# Designing a minibinder against a MerR family regulator

The target was a MerR family transcriptional regulator from Bacilli.

Target sequence: MKTIQEVAKQFNVSTRTIRYYEELGLLSPHRSSTNQRTFSKKEMAKLKLIFRGKRYGFSLEEIKEMVLLFDFDRSGIQQLERTVAYGNQKIQEIESKIAELTQMKKELQQLHGMFSEKLLTLKGEMHDE

Starting binder sequence: SAELREDVQLLLEVAQDMVREGDDPAGARTIALSAGLFILGPGPEARRATEELMRRFDRFVERWRRAQ

A model of the two together, with the target as the first chain:
Amino acid sequence: MKTIQEVAKQFNVSTRTIRYYEELGLLSPHRSSTNQRTFSKKEMAKLKLIFRGKRYGFSLEEIKEMVLLFDFDRSGIQQLERTVAYGNQKIQEIESKIAELTQMKKELQQLHGMFSEKLLTLKGEMHDE
Amino acid sequence: SAELREDVQLLLEVAQDMVREGDDPAGARTIALSAGLFILGPGPEARRATEELMRRFDRFVERWRRAQ
């Protein structure tokens, strides 16, 4: 079991962020005998899912459905199907972003070449003088 | 890596606790696999870690069923 301070430190976030996830229904920590939030291994696994999902660009709503695997879908099949469907959509979004970045790289390479050529021309003119 | 080993252990313990609390082992396995794929990530090292997670869970279920 971990305290909210230990959790916040481990994930490099504020305790306010952890409380926000609880408010959204993503986390359900227990209360200690001193009425402090305590986070089980299950809540730690949920937190790892949350931060991994954010890294891949999933919305908090999409992440919530994946996290609910631990609370409601004891078969795991429906949540896995939903996760695969969201994954397919996210992969398509990432493929579109890769195409955009590839085009931007090509444009920057062209500009870099133009400026490099101008620089060589200006240096050649200085040497001719 | 040490992070992958820690994550495997965490996921294994969560899935084991699900079985001990009365959940169907097949359902717990599916949840461990789906969470494992997501948390451990892609790549050959992460895939080996996911396979180890599944092997260790299956060994746990086998032993647990014999003890029932």

All structures and effects on binding described here were predicted by computation, and none was measured.

## Helix 2 of the binder

The first trial, I39->V, was predicted to leave binding about the same. In helix 2 of the binder, I39 lay against the target's K48 and L49 and made a backbone hydrogen bond to its R52. Valine, also branched and nonpolar but one carbon shorter, preserved these contacts, although binder V14 lost touch with target F70, and binder F38 with target Y56. The starting design remained the parent sequence, the best so far and the basis for the next mutation.

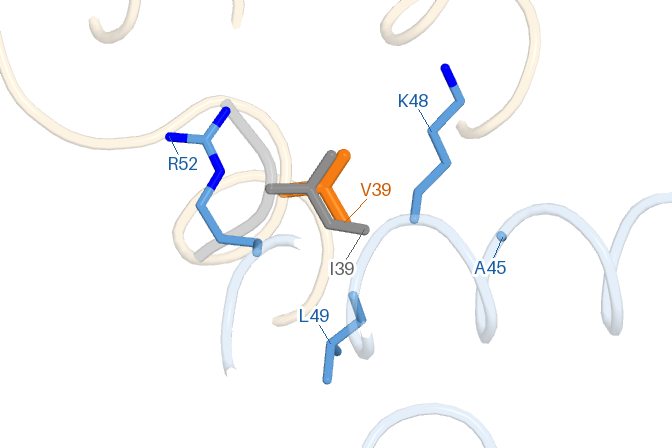
Binder mutation I39->V, with the old side chain in gray, the new one in orange, and target residues A45, K48, L49 and R52 in blue. The close-ups each come from a single predicted structure, whose polar contacts are dashed; the text follows the consensus of the predictions, so the two can differ.

I39->A was predicted to diminish binding. The binder could not be placed reliably on the target, so there were no new contacts to inspect. Since valine had been tolerated, alanine's single methyl group was probably too small to cover the target's L49 and the hydrocarbon stem of its K48.

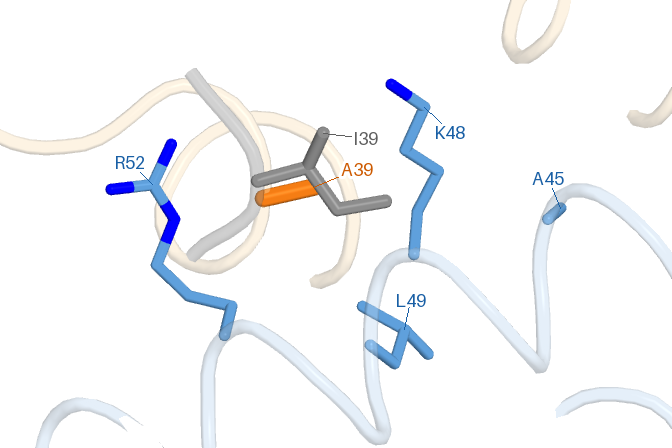
I39->A beside target residues A45, K48, L49 and R52.

Predicted binding also diminished with S34->P. Serine had only grazed the target's L69 and L80, yet with proline no dependable model of the complex emerged. Proline lacks the backbone NH that a helix uses for hydrogen bonding, so a likely cause was distortion of helix 2.

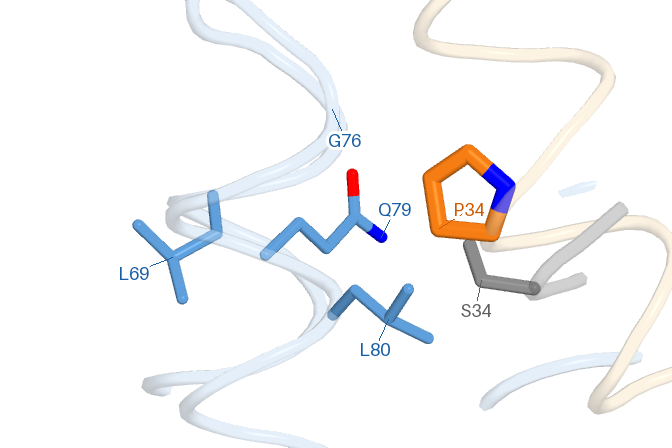
S34->P with target residues L69, G76, Q79 and L80.

At the same position, S34->V made little difference to predicted binding. Valine turned serine's glancing approach to target L80 into a nonpolar contact, but this was apparently not enough to matter. The parent sequence kept its serine.

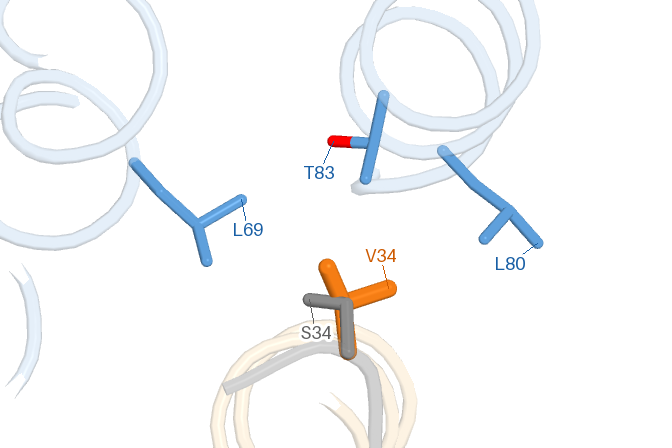
S34->V near the target's L69, L80 and T83.

## Around the target's F70

In helix 1, V14->A was predicted to leave binding essentially unchanged and was not adopted. Valine had touched the target's K41 and F70, whereas alanine reached only K41. A salt bridge also appeared between binder E3 and target K48. Either the contact with F70 contributed little, or the new charge pair made up for it.

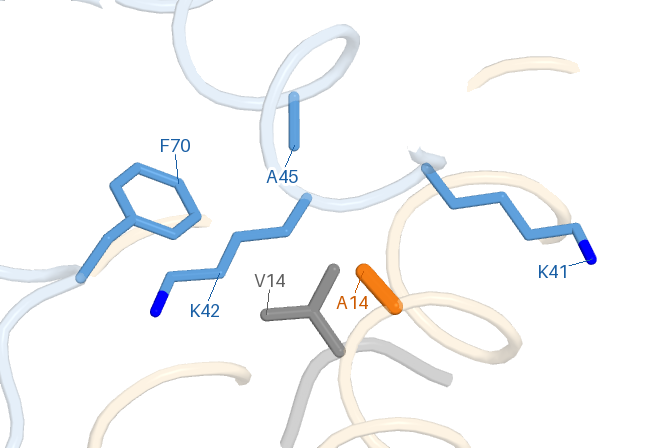
V14->A with target residues K41, K42, A45 and F70.

The mutation I31->K was predicted to boost binding. From helix 2, isoleucine had rested against the target's L69, F70 and G76. Lysine stayed against F70 and added hydrogen bonds to the target backbone at F70 and D73. Elsewhere, binder M18 met target F70, and binder F38 gained a backbone hydrogen bond to target R52.

The target passed from helix into loop near its F70, and such places often expose backbone carbonyls. Lysine probably suited this one because its amino group could donate hydrogen bonds while its long stem retained some nonpolar contact. K31 was carried forward in the parent sequence.

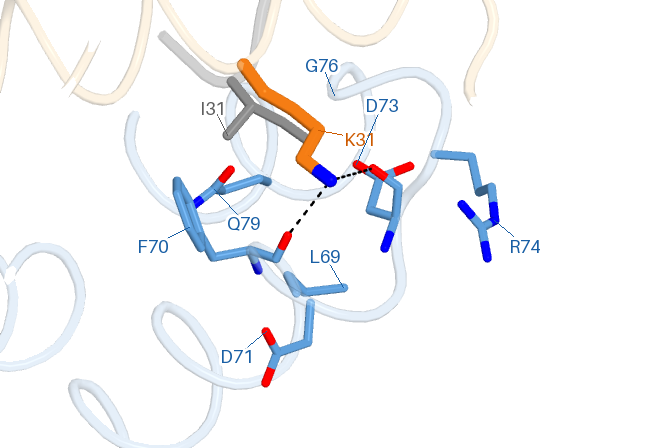
I31->K among target residues L69, F70, D71, D73, R74, G76 and Q79.

## The target helix bearing K48, and the rim by R74

L10->F was predicted to diminish binding sharply. In binder helix 1, leucine had nestled among the target's K41, M44, A45 and K48, along one face of a helix. Phenylalanine left the binder without a trustworthy bound position. Both side chains are hydrophobic, which suggested that the broad, rigid ring was a poor match in shape.

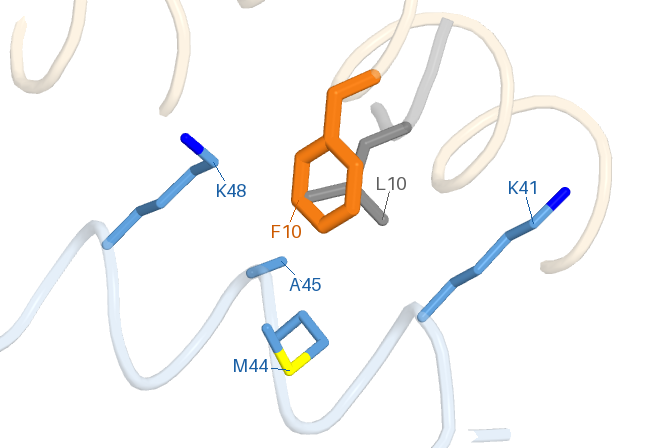
L10->F facing target residues K41, M44, A45 and K48.

With L10->A, predicted binding again diminished greatly, and the complex was again too uncertain to interpret. Alanine presumably could not span the target surface from K41 to K48 as leucine had. Lysines have long hydrocarbon stems, so even a patch flanked by positive charges can call for a substantial nonpolar partner.

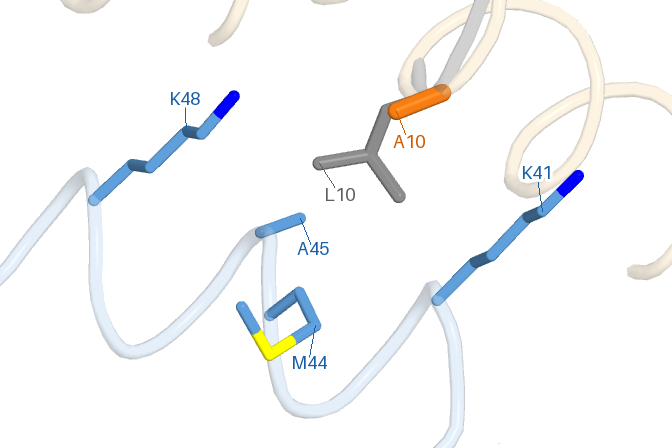
L10->A with the target's K41, M44, A45 and K48.

Back in helix 2, I39->W was predicted to diminish binding by a wide margin. No reliable arrangement replaced the one in which isoleucine had met the target's K48, L49 and R52. The indole ring may have been too bulky to fit. Together with the valine and alanine trials, this pointed to a preference for a medium-sized side chain.

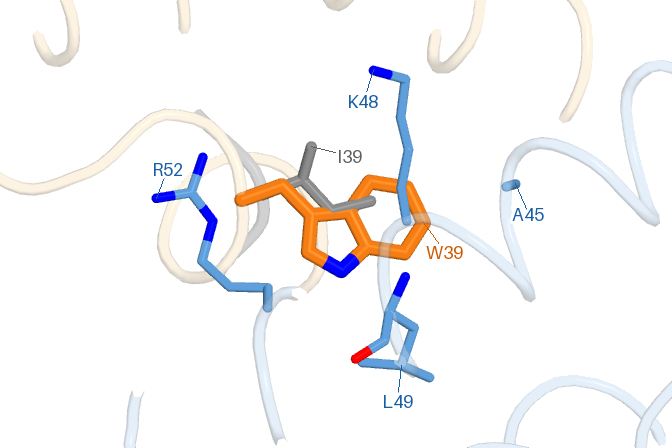
I39->W beside target residues A45, K48, L49 and R52.

The next trial, A28->V, diminished predicted binding. This helix 2 alanine had only brushed the target's R74, and valine made no lasting contact with the target, so the contacts did not explain the result. Valine's weaker tendency to form a helix, or crowding within the binder, might have contributed.

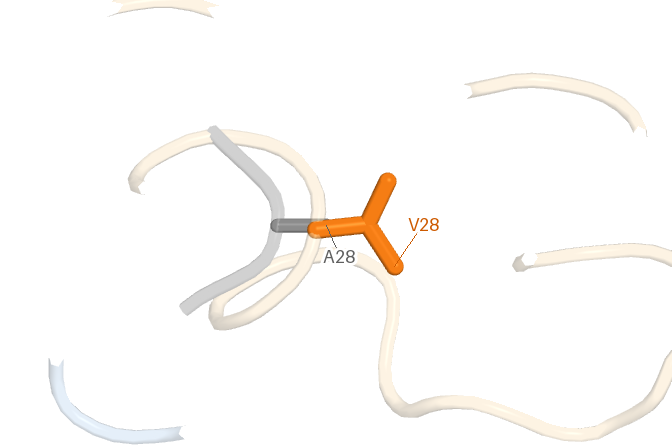
A28->V in the binder, with no target residue close enough to be drawn.

L10->E was predicted to diminish binding. Glutamate still touched the target's K41 and formed a salt bridge with its K48, but gave up leucine's contacts with target M44 and A45. Binder D17 also lost its salt bridge to target K41. An acid between two lysines can look attractive, yet the charge pairing apparently did not repay these losses.

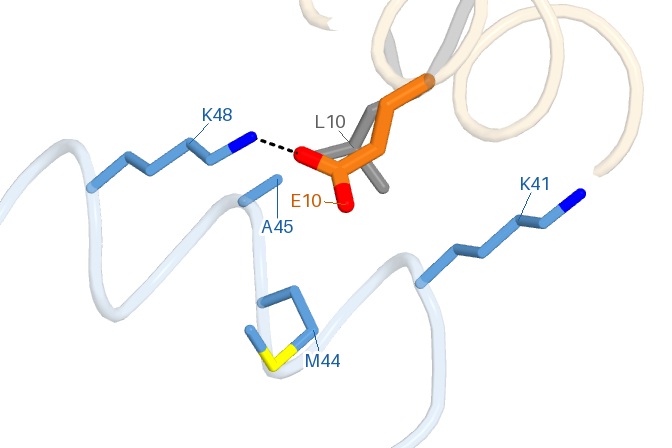
L10->E with target residues K41, M44, A45 and K48.

Exchanging leucine for its isomer, L10->I, likewise diminished predicted binding. Isoleucine reached the target's K41, M44 and A45 but missed K48. Binder E13 and D17 lost their salt bridges to target K41, and binder F38 lost its backbone hydrogen bond to target R52. A new salt bridge from binder E6 to target K2 and a contact from binder V14 to target K42 did not appear to compensate. Moving the branch closer to the backbone may have shifted how the binder sat. The parent sequence still carried only I31->K.

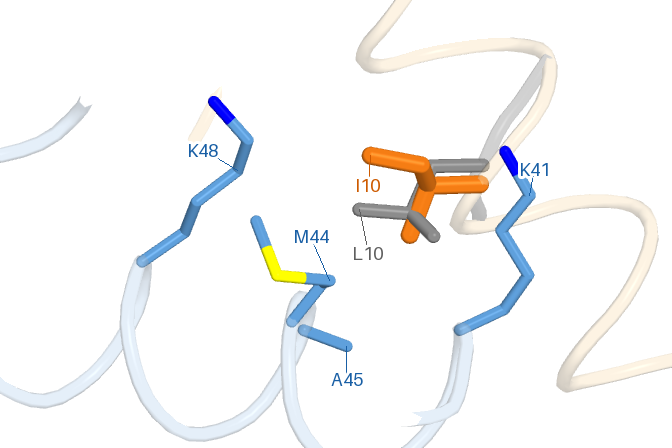
L10->I alongside the target's K41, M44, A45 and K48.

## The target's F70 and the adjoining loop

M18->W was predicted to boost binding. Methionine in binder helix 1 had leaned on the target's F70, and tryptophan did the same with a broad aromatic surface. Binder S34 and A35 also came against F70, and binder G22 gained a backbone hydrogen bond to target R74. Meanwhile, binder V14 parted from target F70, and binder F38 from target F58. The gain plausibly came from enclosing the F70 ring more snugly, though the new hydrogen bond may have helped. W18 joined K31 in the parent sequence.

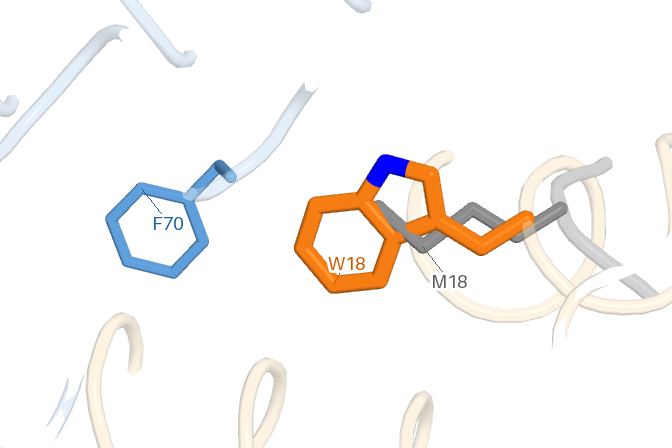
M18->W next to the target's F70.

For A28->L, the prediction was diminished binding. Like alanine, leucine scarcely reached target R74, but binder G22 lost its hydrogen bond to that arginine and binder D23 no longer lay against it. Binder T30 and S34 gained contact with target L80, while S34 left target F70. Leucine forms helices readily, so helix preference could not explain both mutations at position 28. Extra bulk disturbing the nearby binder loop was an interpretation compatible with both.

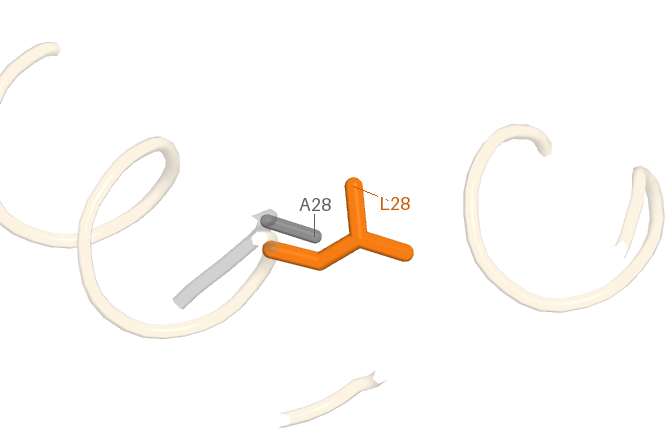
A28->L in the binder, with no target residue near enough to be shown.

T30->N had no appreciable effect on predicted binding. Threonine in helix 2 had sat against G76 in the target's loop. Asparagine instead hydrogen-bonded to the backbone of target S75, and binder S34 gained a hydrogen bond to target Q79. One way of holding the loop seemed about as good as the other, and the parent sequence retained T30.

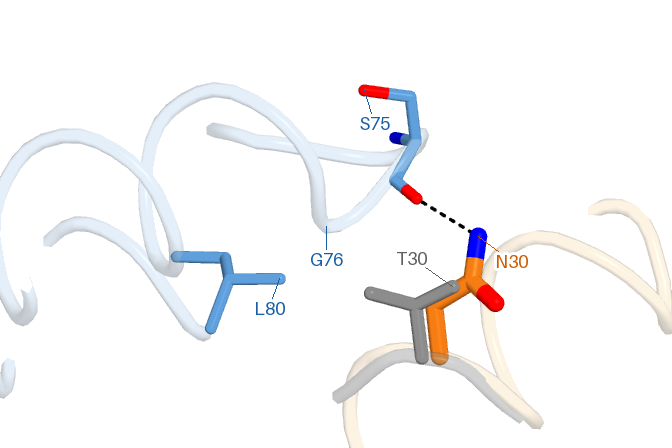
T30->N with target residues S75, G76 and L80.

Removing that side chain with T30->G was predicted to diminish binding. Glycine only skimmed the target's S75 and G76. Binder G22 lost its hydrogen bond to target R74, and the packing of binder K31 shifted from target F70 and G76 to D73. New contacts from binder S34 to target L80 and binder F38 to target F58 seemed insufficient to offset this. Glycine probably loosened the hold on the loop, and may also have made helix 2 less stable.

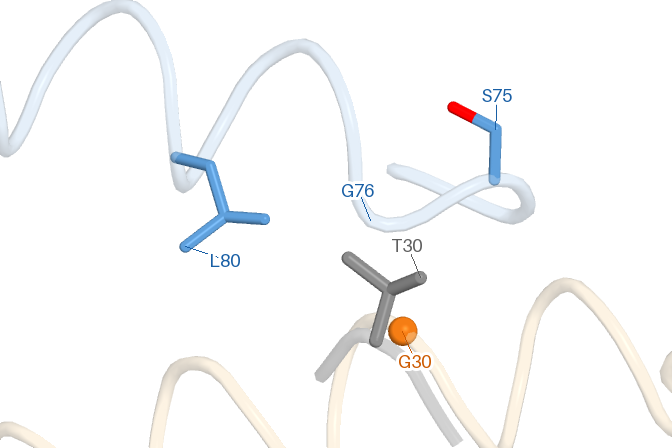
T30->G near the target's S75, G76 and L80.

## Between the target's L49 and L80

S34->W was predicted to boost binding. In the parent sequence, serine had rested only on the target's F70. Tryptophan extended across target L49, F70, Q79 and L80 and formed a hydrogen bond to T83. Around it, binder V14 regained target F70 and binder T30 met target L80. Binder A35 left target F70, and the packing of binder K31 moved from target F70 and G76 to D73.

The indole offers a large nonpolar face and an NH donor, a combination that seemed well matched to a hydrophobic site bordered by a threonine. Valine, tried in an earlier parent sequence, had settled only against target L80. W34 was carried forward.

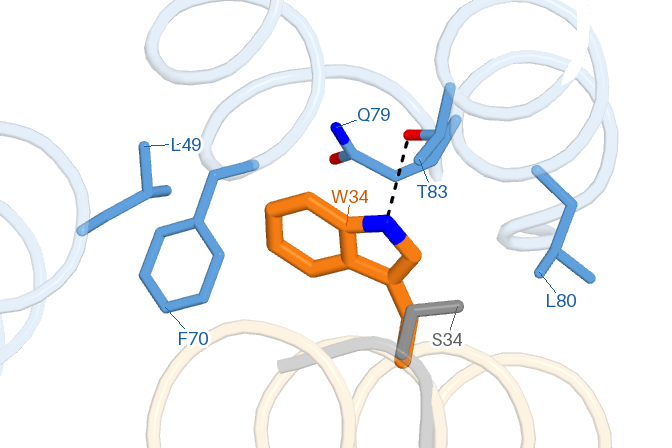
S34->W among target residues L49, F70, Q79, L80 and T83.

W34->N was predicted to diminish binding severely and was not kept. Asparagine hydrogen-bonded to the target's Q79 and the backbone of its G76 and still touched L80, but no longer reached L49, F70 or T83. Among other shifts, binder T30 lost target L80 and binder F38 lost target M66. The new hydrogen bonds apparently could not replace the ring, suggesting that much of tryptophan's value lay in the surface it covered.

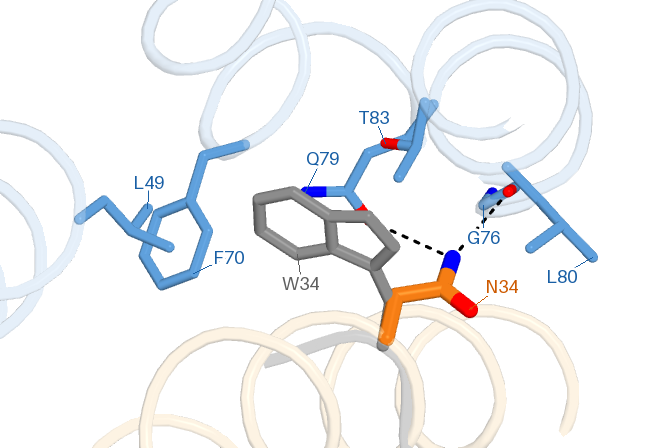
W34->N with the target's L49, F70, G76, Q79, L80 and T83.

## The interface as a whole

The best design carried M18->W/I31->K/S34->W. Together these mutations were predicted to boost binding greatly over the start, and the interface was modelled with confidence.

Final binder sequence: SAELREDVQLLLEVAQDWVREGDDPAGARTKALWAGLFILGPGPEARRATEELMRRFDRFVERWRRAQ

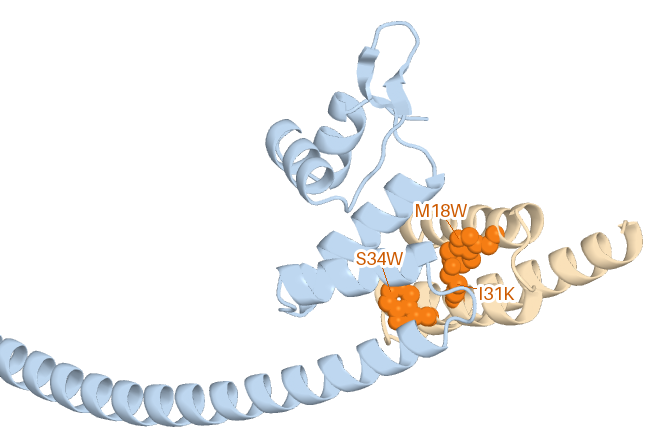
The whole final complex, with the target in pale blue, the binder in pale orange, and the side chains that differ from the start as orange spheres.

Along the target helix from K41 to L49, the predictions favored closely sized aliphatic side chains: leucine at binder position 10, and isoleucine or valine at 39. Around the target's F70, they favored tryptophan at binder position 18, lysine at 31 to reach the target backbone, and tryptophan at 34 to bridge target L49, F70 and L80 while hydrogen-bonding to T83. Threonine or asparagine served at binder position 30, and position 14 tolerated alanine.

In the final model, binder F38 also lay among target L49, R52, G53, Y56, F58 and M66, while binder D7, E13 and D23 formed salt bridges with target K48, K41 and R74, respectively. No trial tested those positions.

The predictions argued against replacing the binder's L10, even with its isomer, and against alanine or tryptophan at 39, larger side chains at 28, glycine at 30, and proline or asparagine at 34. Overall, they favored added bulk near the target's F70 and a moderate, well-fitted side chain at each nonpolar site beside its K48.